The target is Homeodomain-like domain-containing protein.

Target sequence: MEADRILNEYDLSKETAARYIDAITRMNQSETAEEIGVSRQTVNRYKNVFAEMTAQERSLLIASLAQDQFLEQATE

Starting minibinder sequence: MSIEEVWEYFLDAFEEVVRALQRRASRRRIERLLAERRRELAEIASPEIVEKFMRPVRFYVEMELEELEEEDDDD

Predicted complex (target, then binder):
């Protein structure tokens, strides 16, 4: 609920945020752009969006993304 | 070990990292904390599960450390 409000405020989907985080932690921005199918400028925009968030907003979003991964594993 | 136990362990580890960053722990101390928690999680979960949970934490840490470094330069 709080994570959905944060994502909506920054015009970012949870799916997009998850793909960005997964790629950017494993590769550089240029490679990330190719992996998730956007321009390098868009990857940089995502970085700036996360940088504009407060630390609390980032932590809530990260916890929500991790919870989705947990639920995905638990439904097997 | 159940996936619920892995989730609870992850939450405890993530909260610990958040608190350490709030207390301005050094990058080296944060990286040591992450490595320790990753190692412990690997004892109860597969490598794939460990990576799935640790990637978001690593992303959070990098964003916070970069922001703190910029604050130090702003004056």
């Amino acid at each position: 609920m709080e994570a959905d409000r944060i994502l909506n405020e920054y015009d970012l989907s949870k799916e997009t945020a998850a793909r960005y985080i997964d790629a950017i932690t494993r590769m550089n921005q240029s490679e990330t752009a190719e992996e998730i199918g956007v321009s390098r400028q868009t990857v940089n925009r995502y970085k700036n969006v996360f940088a504009e968030m407060t630390a609390q907003e980032r932590s809530l979003l990260i916890a929500s993304l991790a919870q989705d991964q947990f639920l995905e594993q638990a439904t097997e | 070990m159940s996936i619920e136990e892995v989730w609870e362990y992850f939450l405890d580890a993530f909260e610990e990292v958040v608190r350490a960053l709030q207390r301005r722990a050094s990058r080296r101390r944060i990286e040591r904390l992450l490595a320790e928690r990753r190692r412990e999680l690997a004892e109860i979960a597969s490598p794939e599960i460990v990576e799935k949970f640790m990637r978001p934490v690593r992303f959070y840490v990098e964003m916070e450390l970069e922001e703190l470094e910029e604050e130090d330069d702003d004056d």

All structures and effects on binding described here are computed with a model, and none is measured.

## Step 1: M63H

In the starting design, our current lead, binder M63 on helix 3 rests against the target's F50, A51 and R58. What does the change M63H do?

Result: The variant is a poorer predicted binder and is set aside. The model cannot place it reliably on the target, so its contacts are unknown. A flexible, nonpolar methionine probably suits the surface around target F50 better than a rigid, polar ring.

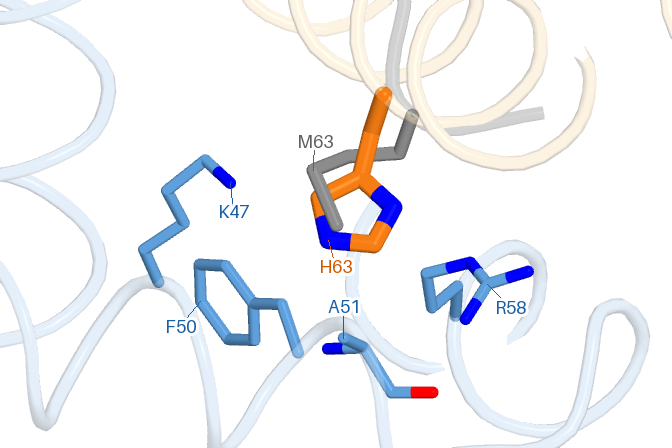
M63H beside target K47, F50, A51 and R58, with the old side chain in gray, the new one in orange and target residues in blue. Throughout, dashed lines are the polar contacts of just the one model drawn; the text follows the consensus of the predictions, so the two can differ.

## Step 2: F59Y

Binder F59, on helix 3, sits among target Y20, I21, I24, T25, F50 and I62. How does this pocket respond when F59Y adds a hydroxyl?

Result: The calculation disfavors the change, and the current lead stays. No dependable complex emerges, but a plausible cost is burying a polar group in largely hydrophobic surroundings.

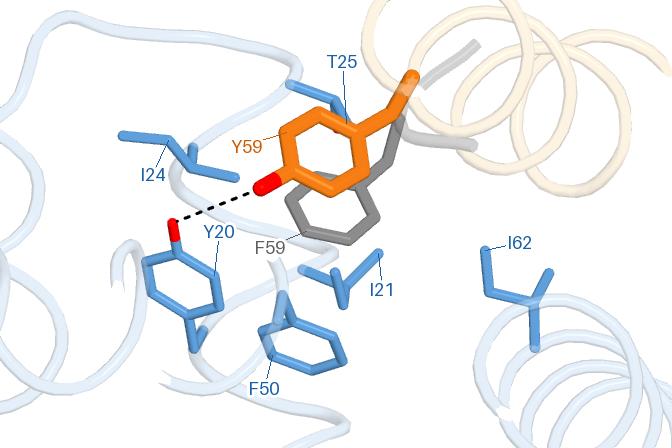
F59Y among target Y20, I21, I24, T25, F50 and I62.

## Step 3: R55W

On helix 3, binder R55 forms a salt bridge with target D22 but also lies against the like-charged target R26. What happens when R55W removes both attraction and repulsion?

Result: The variant is predicted to bind more weakly and is dropped. The tryptophan only grazes target I21, D22 and T25, so it seems to give up the salt bridge for little packing in return.

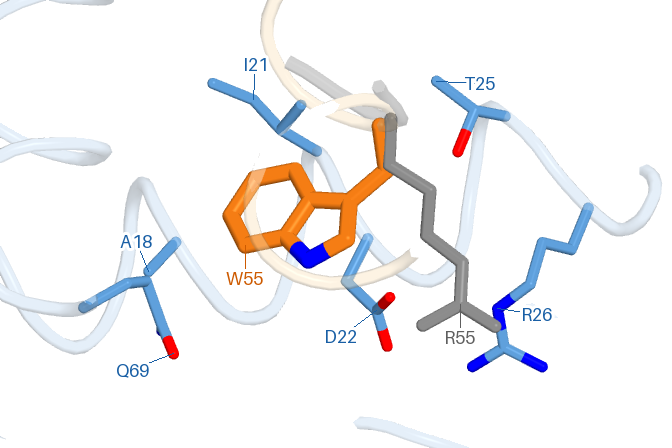
R55W with target A18, I21, D22, T25, R26 and Q69.

## Step 4: E64R

Binder E64, on helix 3, touches target A55 and pairs with the positive charge of target R58. Does reversing its charge with E64R matter?

Result: The change is predicted to be tolerated, but brings no gain and is not kept. The arginine still meets target A55 while the salt bridge disappears, suggesting that this charge pair contributes little.

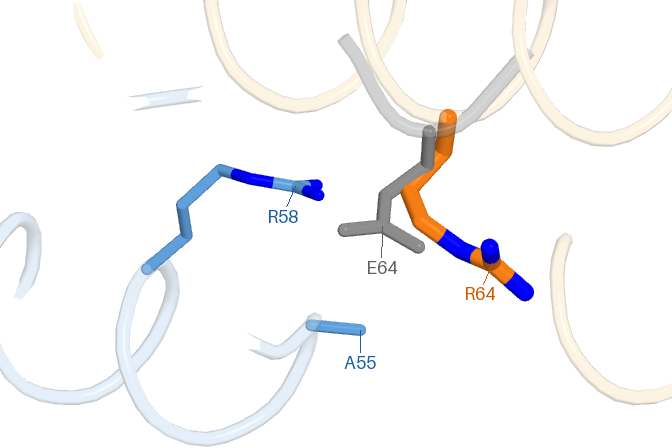
E64R beside target A55 and R58.

## Step 5: F59P

Consider binder F59 again, surrounded by target Y20, I21, I24, T25, F50 and I62. What should we expect from F59P?

Result: This design comes out far behind in the prediction and is discarded. Its placement on the target is uncertain. Proline probably leaves much of the pocket empty, and it may also distort helix 3 because it cannot donate a backbone hydrogen bond.

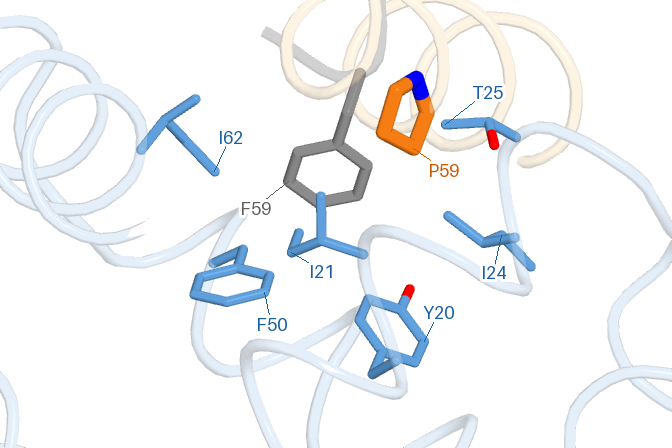
F59P among target Y20, I21, I24, T25, F50 and I62.

## Step 6: F14S

Over on helix 1, binder F14 lies against target S59 and I62. How does the small, polar side chain of F14S fare here?

Result: The change is predicted to be very damaging, so F14 stays. The model settles on no reliable arrangement. Serine likely removes hydrophobic cover from target I62, and perhaps support from the binder's own core.

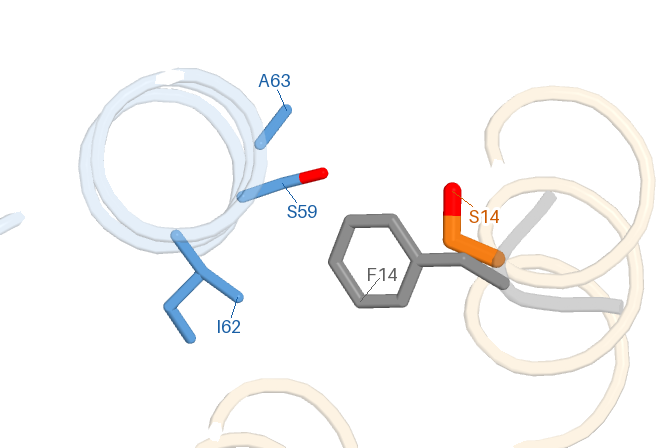
F14S near target S59, I62 and A63.

## Step 7: E66L

Binder E66, on helix 3, makes a salt bridge with target K47. What follows when E66L puts an uncharged side chain there?

Result: Predicted binding is about the same, and the current lead is retained. The leucine finds no lasting contact with the target. The lost bridge appears dispensable, as charge pairs exposed to water often are.

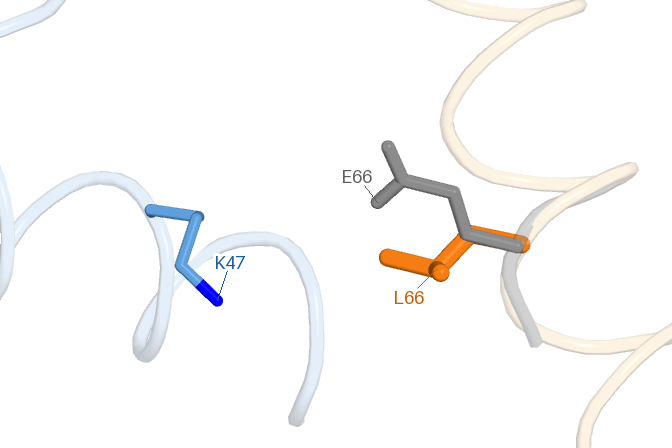
E66L beside target K47.

## Step 8: F59M

The ring of binder F59 contacts target Y20, I21, I24, T25, F50 and I62. What does F59M, still hydrophobic but more flexible, do in its place?

Result: The variant is a much poorer predicted binder and is not kept. It yields no trustworthy structure of the complex. Since tyrosine costs less than methionine or proline, the pocket seems to prefer a broad aromatic ring, ideally without a polar tip.

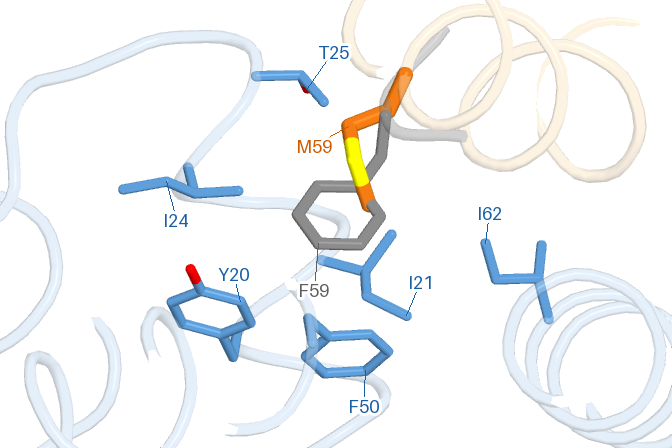
F59M among target Y20, I21, I24, T25, F50 and I62.

## Step 9: I49M

Early in helix 3, binder I49 just brushes target Q73. Does the longer reach of I49M make a difference?

Result: The two designs come out about level in the prediction, and I49 stays. Methionine makes the same glancing contact with target Q73, which may be why little changes.

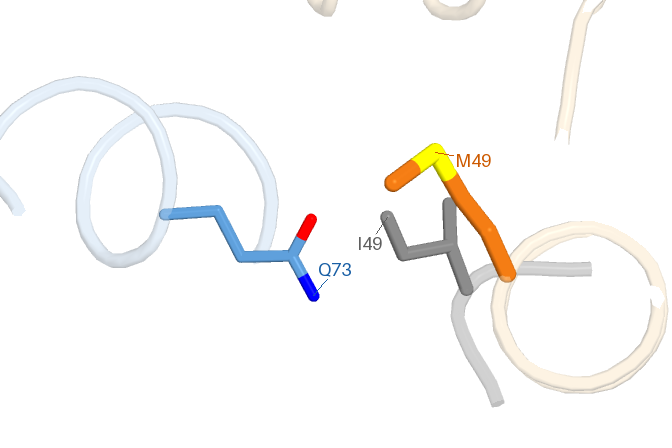
I49M beside target Q73.

## Step 10: F14H

Binder F14 meets target S59 and I62 with a nonpolar ring. What happens when F14H supplies a smaller, polar one?

Result: The calculation strongly disfavors the change, and the current lead holds. The bound arrangement is too uncertain to read contacts from. Taken with F14S, this suggests that the position needs hydrophobic bulk, and that a ring alone is not enough.

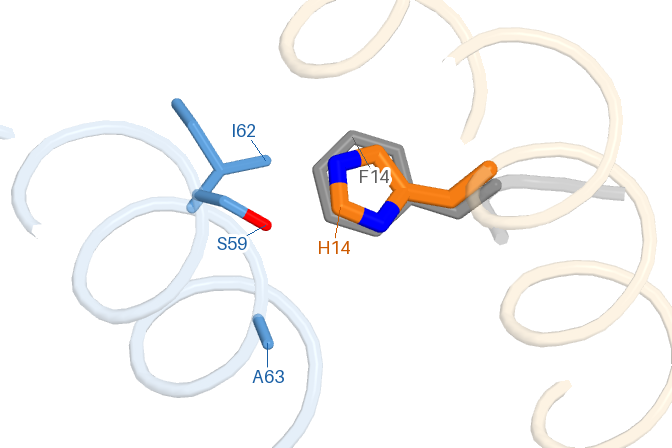
F14H near target S59, I62 and A63.

## Step 11: D74N

Binder D74, at the acidic end of helix 3, has no persistent contact with the target. What comes of neutralizing it with D74N?

Result: The change is predicted to be neutral and is not carried forward. The asparagine also stays clear of the target. Elsewhere, binder Y60 gains a hydrogen bond to the backbone of target A55, without evident benefit.

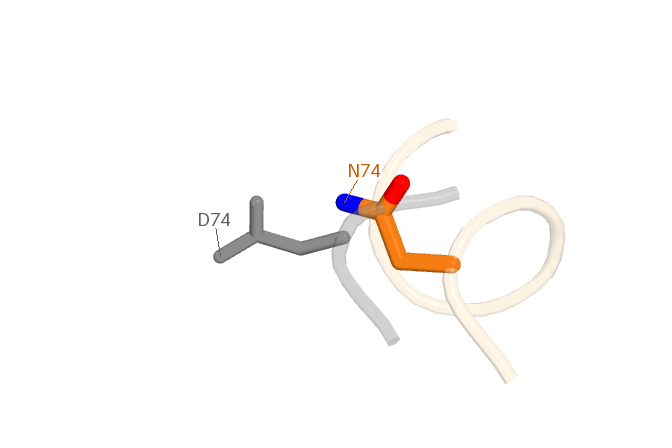
D74N, with no target residue near enough to be drawn.

## Step 12: P56F

Binder P56, within helix 3, touches target I62. How does the interface respond to the much larger side chain of P56F?

Result: The variant is predicted to bind much more tightly and becomes the current lead. F56 keeps target I62 and also reaches A18, I21, L65, A66 and Q69. Binder F14 gains contact with target A63, and binder I49 with target F70, while binder I3, F10 and F53 lose their contacts with target Q73, A66 and F70, respectively.

The ring probably fills a mostly hydrophobic hollow that proline leaves vacant. Removing proline may also steady the helix, and this step cannot separate the two effects.

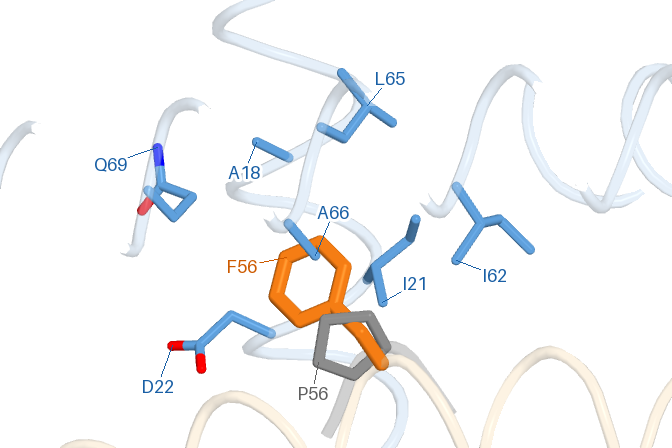
P56F with target A18, I21, D22, I62, L65, A66 and Q69.

## Step 13: M63H

With F56 in place, binder M63 still rests on target F50, A51 and R58. How does M63H fare in this new setting?

Result: Once more it comes out behind in the prediction, and M63 stays. This time the contacts are readable: histidine keeps target F50 and R58 but loses A51. That supports the idea that methionine conforms better to this patch.

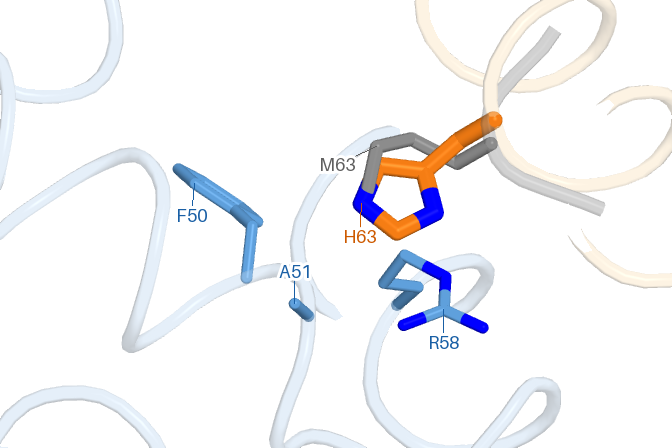
M63H beside target F50, A51 and R58.

## Step 14: W7A

Binder W7, on helix 1, spreads over target A66, Q67 and F70. What does trimming it to a methyl group with W7A do?

Result: The change is predicted to be damaging and is dropped. Alanine scarcely reaches target Q67 and F70, although binder F10 picks up contact with target A66. That apparently does not make up for the broad face of tryptophan.

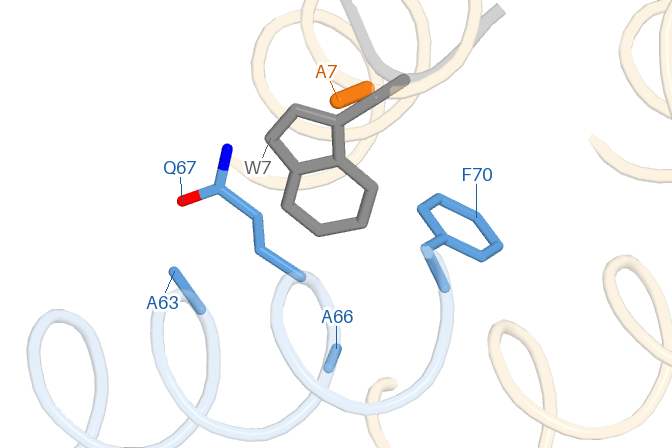
W7A near target A63, A66, Q67 and F70.

## Step 15: L11H

Binder L11, also on helix 1, makes only slight contact with target A63. What happens when L11H introduces a polar ring?

Result: The calculation strongly favors the change, and the design carrying P56F/L11H becomes the current lead. Histidine likewise only skims target A63, while binder I49 gains contact with target A74. These contacts do not explain so large a gain. A subtle shift in how the binder's helices sit is one possibility.

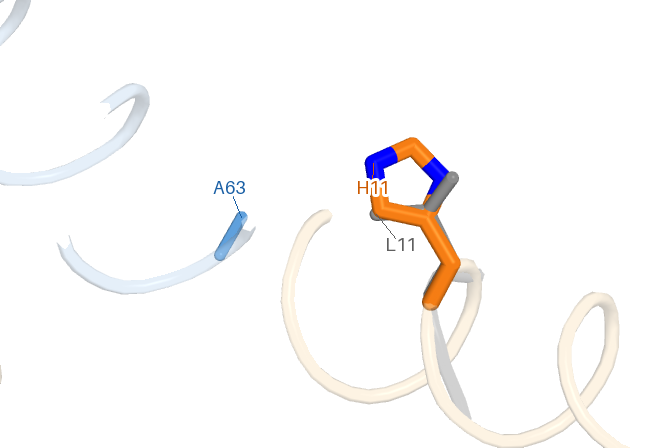
L11H beside target A63.

## Step 16: D73A

Binder D73, near the end of helix 3, holds no regular contact with the target. Does swapping its charge for a helix-friendly alanine in D73A matter?

Result: Predicted binding is essentially unchanged, so the current lead stays. Alanine does not engage the target either, and this end of the binder seems to contribute little.

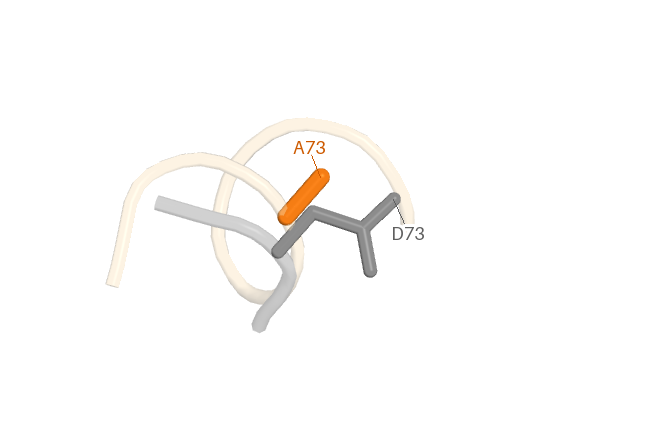
D73A, with no target residue close enough to be shown.

## Step 17: W7L

Binder W7 still covers target A66, Q67 and F70. How does a medium-sized hydrophobic side chain do there in W7L?

Result: The variant is predicted to bind much more weakly and is discarded. Leucine contacts target Q67, F70 and L71, but not A66. Binder F10 now meets target A63 and A66, and binder F53 meets target F70, while binder I49 loses target Q73 and A74.

Leucine costs more here than alanine does in the earlier lead, so size alone is an unlikely explanation. The flat tryptophan ring may seat the binder in a way that neither replacement reproduces.

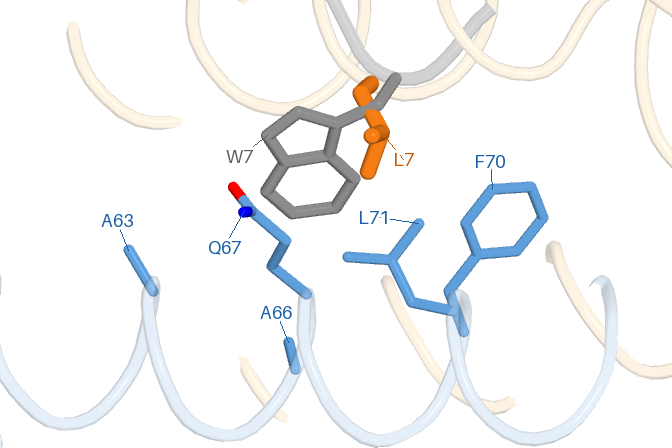
W7L near target A63, A66, Q67, F70 and L71.

## The resulting design

The best design carries P56F/L11H. It is a far better predicted binder than the starting design, and its interface is modelled with confidence.

Final sequence: MSIEEVWEYFHDAFEEVVRALQRRASRRRIERLLAERRRELAEIASPEIVEKFMRFVRFYVEMELEELEEEDDDD

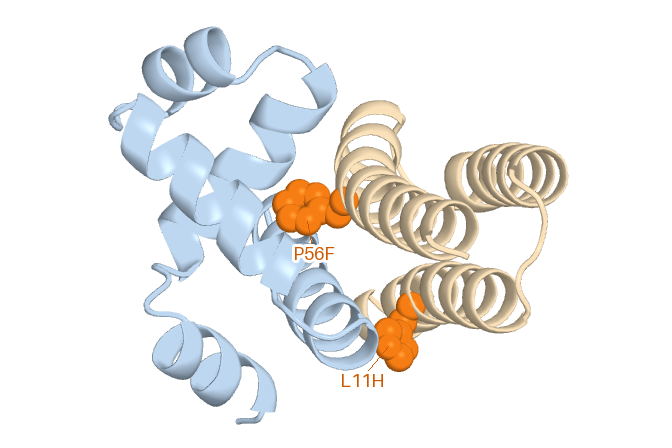
The whole final complex, with the target in pale blue, the binder in pale orange and the side chains changed by P56F/L11H as orange spheres.

## What does this target want from a binder?

Above all, the predictions favor large, well-shaped nonpolar side chains on binder helices 1 and 3. On helix 3, F56 and F59 occupy neighboring sites that share target I21 and I62, while M63 covers target F50 and A51. On helix 1, F14 lies over target S59, I62 and A63, and W7 spans target A66, Q67 and F70. Histidine is strongly preferred to leucine at binder position 11, for reasons the contacts leave open.

The predictions argue against proline at binder positions 56 and 59, a hydroxyl or a nonaromatic side chain at 59, small or polar replacements at 14, histidine at 63, and smaller aliphatic residues at 7.

Charge appears to matter selectively. The calculation prefers binder R55, paired with target D22, to tryptophan, but tolerates losing the salt bridge of either binder E64 or E66. Methionine at binder position 49 and removal of the charge at 73 or 74 leave predicted binding about the same.